Reading a nanobody interface on a carrier domain

The target, a carrier domain-containing protein from Lentisphaerota: MENPTADQVKAWLLEEISAITGTDAKLIDPSHSLSQNGISSMGFVELLIGISREFKIELLNSELSASDVASIDAFAAKIARTGS

The starting nanobody: QVQLVESGGGSVQAGGSLRLSCAASGNTSRIQVFGWFRQGPGKEREGVASIIRKNGFTYYTDSVKGRFTISQDNAKNTIYLQMNSLKPEDTAMYFCAGLDLRGYRGGGGGRLRYWGRGTQVTVSS

The site combines a helical face of the target, including Ser41, Met42, Phe44, Val45, Leu48 and Ile49, with loops around Ser35 and Leu60. Numbering runs sequentially along each chain, without an antibody scheme. Every structure and binding effect here is computed, not measured. Each variant mutates the best binder so far, the incumbent, and is compared with it.

1. Problem: The binder's Ser50, in CDR2, grazes target Ser41, Phe44 and Val45, while Leu112, in CDR3, has no steady partner. Is S50E+L112D a predicted gain, a loss or neutral for binding? Solution: A loss. Glu50 rests against target Ser41 and Asp112 finds no partner, while the binder's Ala49 loses its backbone hydrogen bond to Ser41. A charge may fit poorly here, though either mutation could be responsible.

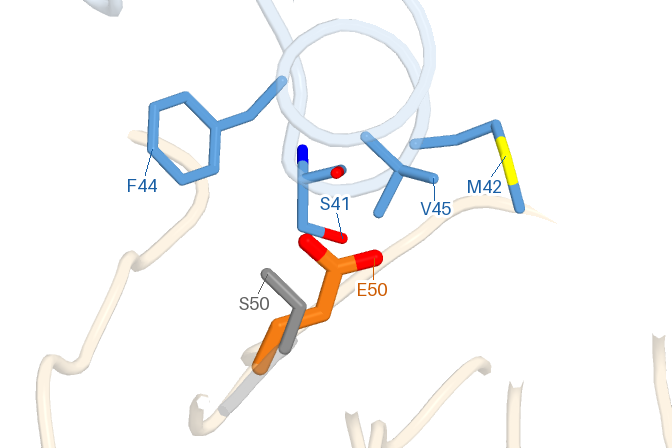
S50E beside target Ser41, Met42, Phe44 and Val45, with the old side chain gray, the new one orange and the target's residues blue. Dashes in these pictures mark polar contacts in a single prediction; the text follows the consensus of the predictions, so the two can differ.

2. Problem: The binder's Tyr59, in CDR2, lies against target Leu34, Ser35, Ile39, Ser40, Ser41 and Phe44, hydrogen-bonding to the backbone of Ser35 and Ile39. Ser50 makes only light contact. Where should S50H+Y59S rank in predicted binding? Solution: Far below the incumbent. No reliable binding arrangement emerges. Serine probably leaves the ring's pocket empty, and histidine may add crowding.

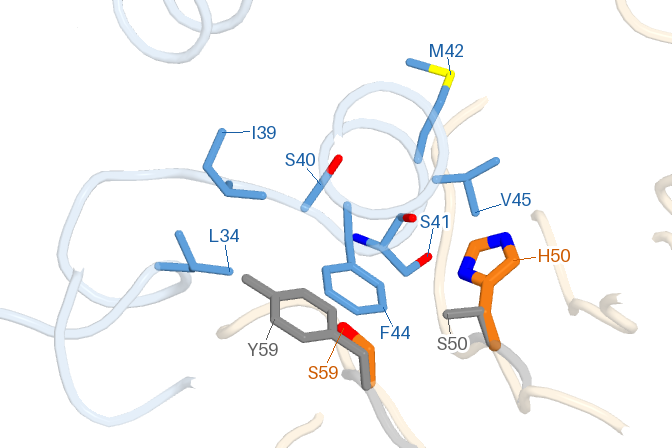
S50H+Y59S laid onto the earlier pose, near target Ile39, Ser41 and Phe44.

3. Problem: The binder's Ile52, in CDR2, touches target Leu48 and Leu60; Gly107, in CDR3, makes no lasting contact. Does I52V+G107H hurt predicted binding? Solution: Yes, it does. Val52 keeps target Leu60 but loses Leu48, and His107 gains nothing. Thinner hydrophobic packing is a plausible cause, as is losing glycine's flexibility.

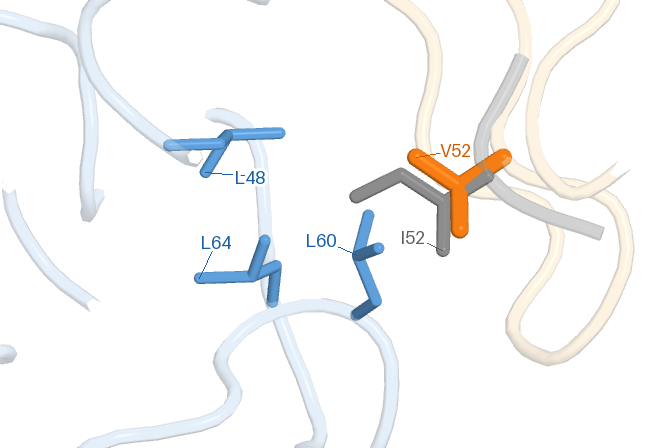
I52V with target Leu48, Leu60 and Leu64.

4. Problem: The binder's Gln32, in CDR1, rests on target Leu60, and Arg105, in CDR3, has no regular partner. Suppose Q32D+R105K were present: would we expect a poorer binder? Solution: No, a better one, which becomes the incumbent. Asp32 stays on target Leu60, Lys105 brushes Glu58, and the binder's Arg113 now reaches target Met42. Lysine near glutamate may help electrostatically, but these modest changes do not single out a cause.

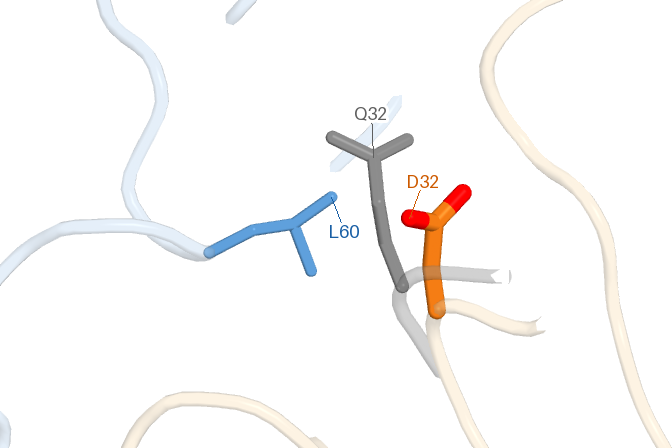
Q32D beside target Leu60.

5. Problem: The binder's Tyr59 fills its pocket and bonds to the target backbone; Tyr104, in CDR3, lies on target Ile49 and Arg53. Would Y59F+Y104T hurt the modelled grip? Solution: No, it should hold steady, and the incumbent stays. Phe59 keeps the packing without the hydrogen bonds, and Thr104 only skims target Ile49. This suggests that the ring at 59 matters more than its hydroxyl.

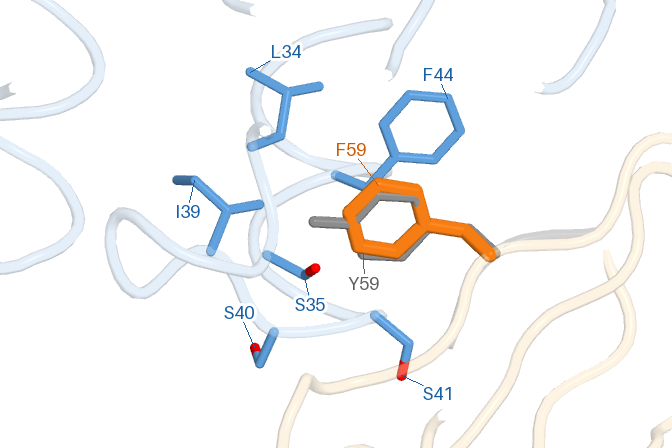
Y59F among target Leu34, Ser35, Ile39, Ser40, Ser41 and Phe44.

6. Problem: The binder's Leu101, in CDR3, covers target Val45, Ile49 and Leu60, and Tyr59 occupies the pocket by Phe44. Does Y59N+L101Y weaken or strengthen predicted binding? Solution: It weakens it greatly, leaving no trustworthy pose. Asparagine can form hydrogen bonds but probably cannot replace a broad ring. The bulkier Tyr101 may share the blame.

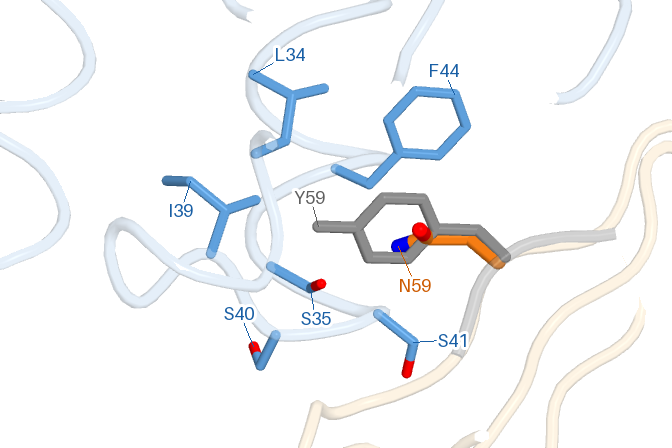
Y59N laid onto the earlier pose, near target Ser35, Ile39 and Phe44.

7. Problem: The binder's Val33, in CDR1, just reaches target Val45 and Leu60, while Arg113, in CDR3, leans on Met42. How would you label V33Y+R113D for predicted binding: gain, loss or neutral? Solution: Loss. Tyr33 presses on target Val45 and the binder's Lys65 gains a hydrogen bond to target Ser35, but Asp113 lets go of Met42. The ring may be too large, or the short acid a poor substitute for arginine's long chain.

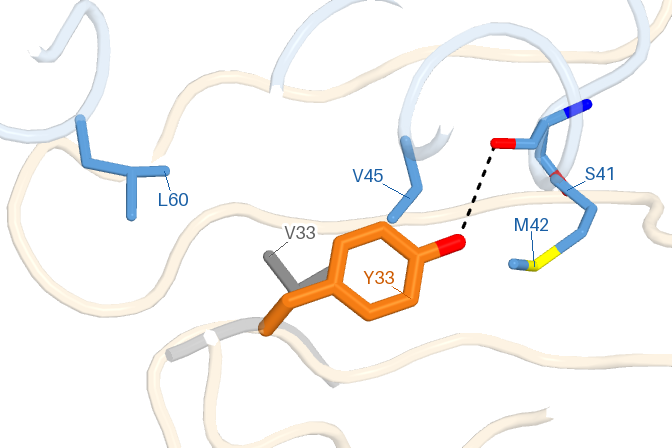
V33Y near target Ser41, Met42, Val45 and Leu60.

8. Problem: The binder's Val33 again sits at the edge of contact with target Val45 and Leu60. How should V33I rank against the incumbent in computed binding? Solution: Above it, so Ile33 is carried forward. It now packs properly against target Val45. One extra carbon apparently closes a hydrophobic gap while preserving valine's branching near the backbone.

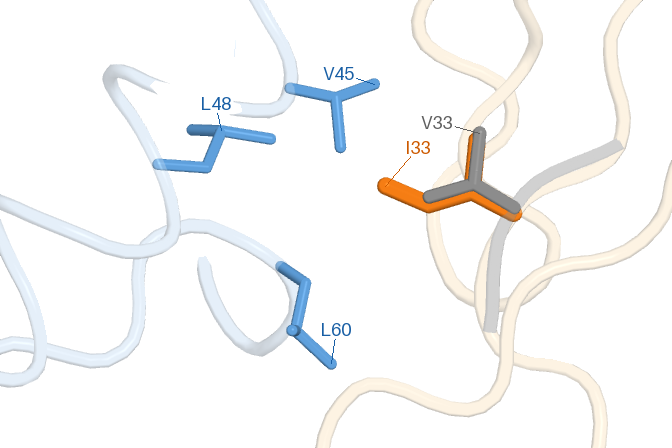
V33I with target Val45, Leu48 and Leu60.

9. Problem: The binder's Ser50 lightly touches target Ser41 and Phe44, and Arg111, in CDR3, has no stable contact. Is S50N+R111M predicted to hurt binding? Solution: No, it helps, and both mutations are kept. Asn50 hydrogen-bonds to the backbone of target Ser41, and Met111 settles on Met42 and Ile49. The binder's Tyr104 also gains contact with target Leu48 and Ser52, including a bond to the Leu48 backbone. A small neutral amide seems suited to exposed backbone, and methionine to the greasy helix face, but their contributions cannot be separated.

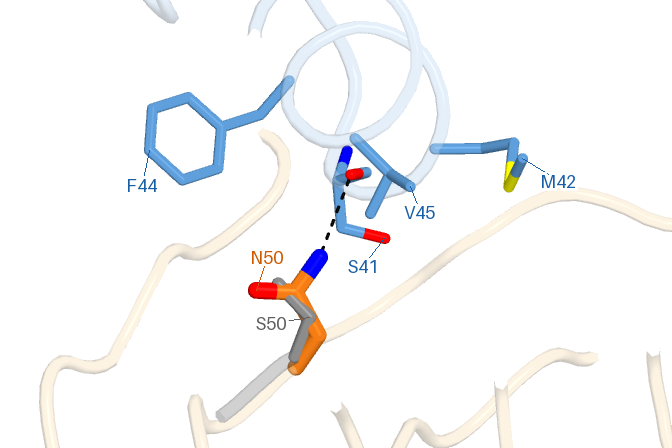
S50N beside target Ser41, Met42, Phe44 and Val45.

10. Problem: The binder's Lys54, in CDR2, hydrogen-bonds to target Asn61. With K54R present, would the predicted binder be poorer? Solution: No, about as good as before, so Lys54 stays. Arg54 keeps the bond and adds some packing on target Asn61. Either long, basic side chain seems adequate.

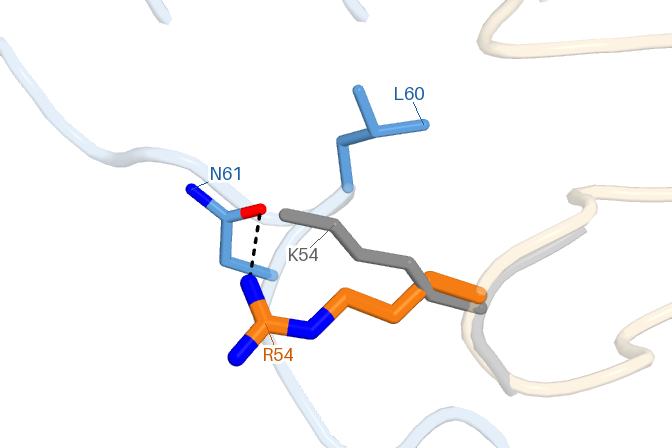
K54R near target Leu60 and Asn61.

11. Problem: The binder's Tyr59 still sits between the target's Ser35 loop and Phe44. Would Y59R be expected to hurt the grip? Solution: Yes, severely, and no dependable pose is found. Arginine has length and hydrogen-bond donors, but a flexible, charged chain probably suits this uncharged pocket poorly. Here a mutation at 59 suffices alone.

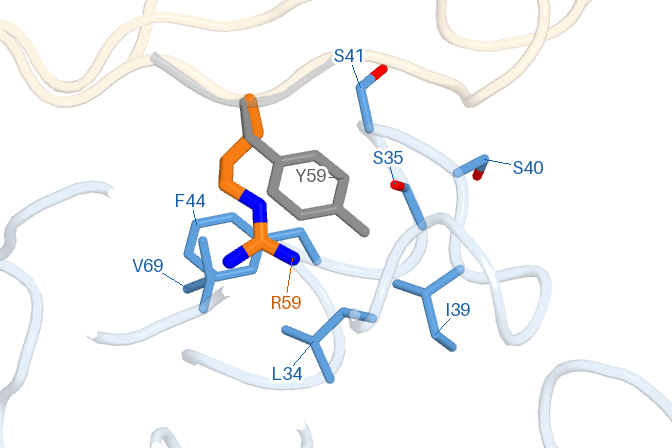
Y59R laid onto the earlier pose, near target Leu34, Ile39, Phe44 and Val69.

12. Problem: The binder's Leu112 has no consistent contact with the target. Does L112I strengthen or weaken computed binding? Solution: Neither, and the incumbent stands. Ile112 is equally detached. The binder's Tyr104 trades target Leu48 and Ser52 for Arg53, which suggests that its exact placement matters little.

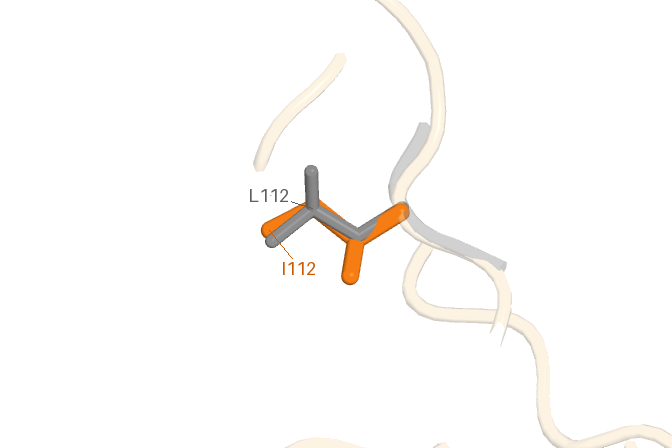
L112I, with no target residue close enough to draw.

13. Problem: The binder's Ile33 contacts target Val45 and Leu60. Its Tyr104 bonds to the backbone of target Leu48 and touches Leu48, Ser52, Glu58 and Leu60. Is I33V+Y104A a gain, a loss or neutral in predicted binding? Solution: Neutral, so neither mutation is adopted. Val33 loosens, while Ala104 meets target Ile49 and bonds through its backbone to Arg53. The binder's Ile52, Asn55 and Lys105 gain contacts with target Leu48, Leu59 and Ser52, respectively, which may offset the losses.

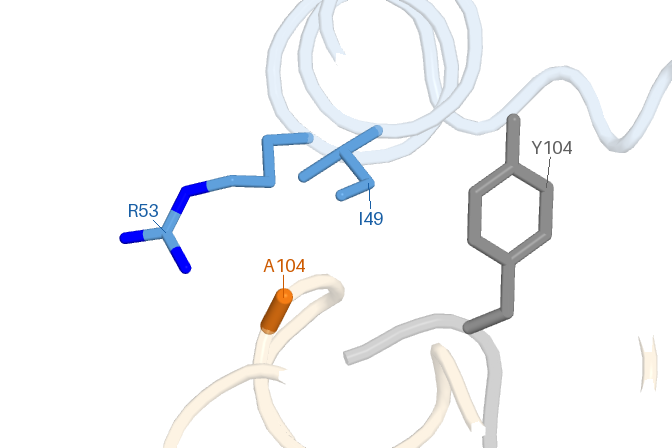
Y104A near target Ile49 and Arg53, with the old binder laid onto the new pose.

14. Problem: The binder's Ile33 and Ile52 both touch target Leu60, and Ile33 also meets Val45. Where does I33Y+I52L rank in modelled binding? Solution: Far below the incumbent. Tyr33 contacts target Val45 and Leu48, and Leu52 keeps Leu60. However, the binder's Leu101 loses target Val45, and its Tyr104 loses Leu48. The ring may crowd its neighbors, consistent with variant 7, although neither variant tests Tyr33 alone.

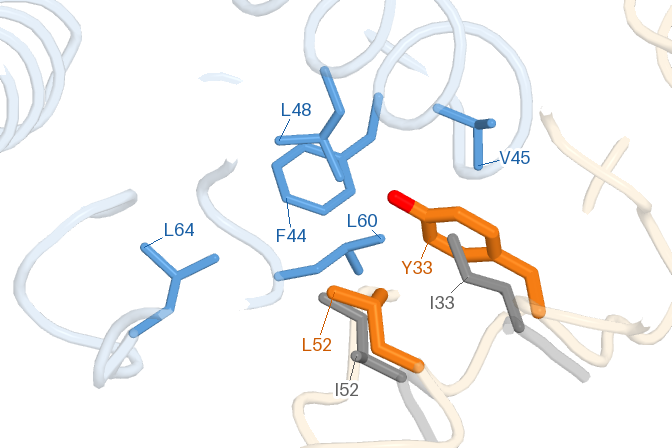
I33Y+I52L among target Phe44, Val45, Leu48, Leu60 and Leu64.

15. Problem: In the binder's CDR2, Asn55 bonds to the backbone of target Ser62, and Phe57 lies on Phe44, Leu64, Ser65 and Val69. Does N55Y+F57Y hurt predicted binding? Solution: Yes. Tyr55 bonds to the backbone of target Asn61 instead and spreads over Asn61, Ser62 and Glu63, while Tyr57 loses Ser65. A hydroxyl may be unwelcome in this largely nonpolar patch, or Tyr55 may fit awkwardly despite its added contacts.

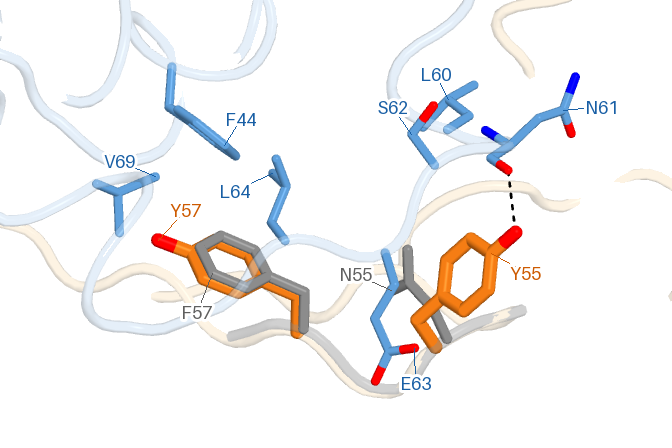
N55Y+F57Y near target Phe44, Asn61, Ser62, Glu63, Leu64 and Val69.

16. Problem: The binder's Tyr59 spans the pocket from target Leu34 to Phe44, and its Tyr104 lies by target Leu48 and Ser52. Suppose Y59W+Y104L were present: should we expect a poorer binder? Solution: Yes, a much poorer one. Trp59 bonds to the backbone of target Ser41 and touches Ser41, Phe44 and Val45, abandoning the Ser35 loop. The binder's Val48 and Asn50 lose their bonds to target Ser41, and Leu104 rests on Ile49 and Ser52. Since other variants tolerate changes at 104, an oversized Trp59 is the likelier cause.

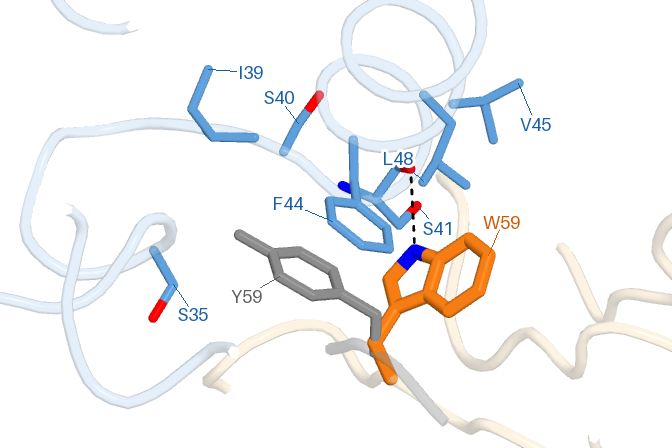
Y59W near target Ser35, Ile39, Ser41, Phe44 and Val45.

17. Problem: The binder's Gly106, in CDR3, has no persistent target partner. Would G106S hurt the predicted grip? Solution: No, it should be about the same, and Gly106 is retained. Ser106 also stays clear of the target. The binder's Tyr104 slips off target Leu48 and Glu58, again at no apparent cost.

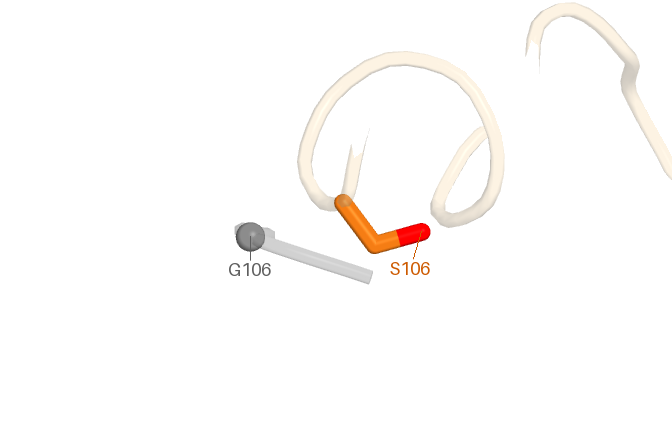
G106S, with no target residue near enough to show.

18. Problem: The binder's Ile33 bridges target Val45 and Leu60. Is I33L predicted to weaken or strengthen binding? Solution: It weakens it, so Ile33 remains. Leu33 keeps target Val45 but loses Leu60. The binder's Leu112 gains target Met42, while its Tyr104 leaves Leu48 and Ser52, a shift tolerated elsewhere. Leucine is the same size as isoleucine, so the position of the branch probably matters.

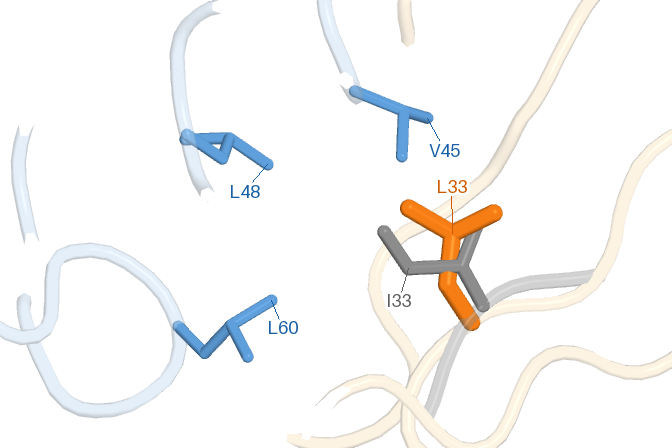
I33L with target Val45, Leu48 and Leu60.

The overall best is variant 9, carrying Q32D+V33I+S50N+R105K+R111M. It has a confidently modelled interface and is predicted to bind far better than the start.

Its sequence: QVQLVESGGGSVQAGGSLRLSCAASGNTSRIDIFGWFRQGPGKEREGVANIIRKNGFTYYTDSVKGRFTISQDNAKNTIYLQMNSLKPEDTAMYFCAGLDLRGYKGGGGGMLRYWGRGTQVTVSS

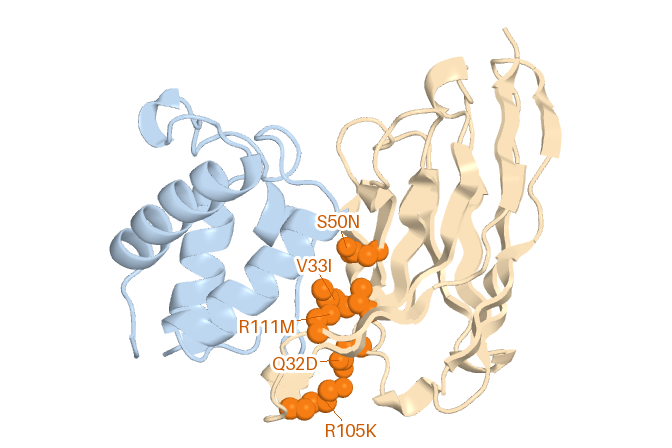
The final complex, with the target pale blue, the binder pale orange and the side chains that differ from the start as orange spheres.

What does this target want? Above all, the predictions favor a six-membered aromatic ring at binder position 59, between the target's Ser35 loop and Phe44. Tyrosine or phenylalanine serves, whereas every variant with a small, charged or larger residue there fares far worse.

On the target's hydrophobic surface, they favor binder Ile33 against Val45 and Leu60, supported by Ile52, Phe57, Leu99, Leu101 and Met111, with framework Phe37 on target Met42. Around target Ser41, they favor neutral hydrogen bonding from binder Asn50 and framework Val48, Ala49 and Thr61. The binder's Lys54, Asn55 and Asp62 supply polar contacts to the target loops. Asn50 and Met111 earn their place only as a pair, as do Asp32 and Lys105.

Binder positions 54, 104, 106 and 112 tolerate some substitution without predicted gain. The predictions argue against leucine at 33 and, less directly because other mutations accompany them, against tyrosine at 33, glutamate or histidine at 50, and replacing Ile52 or Phe57.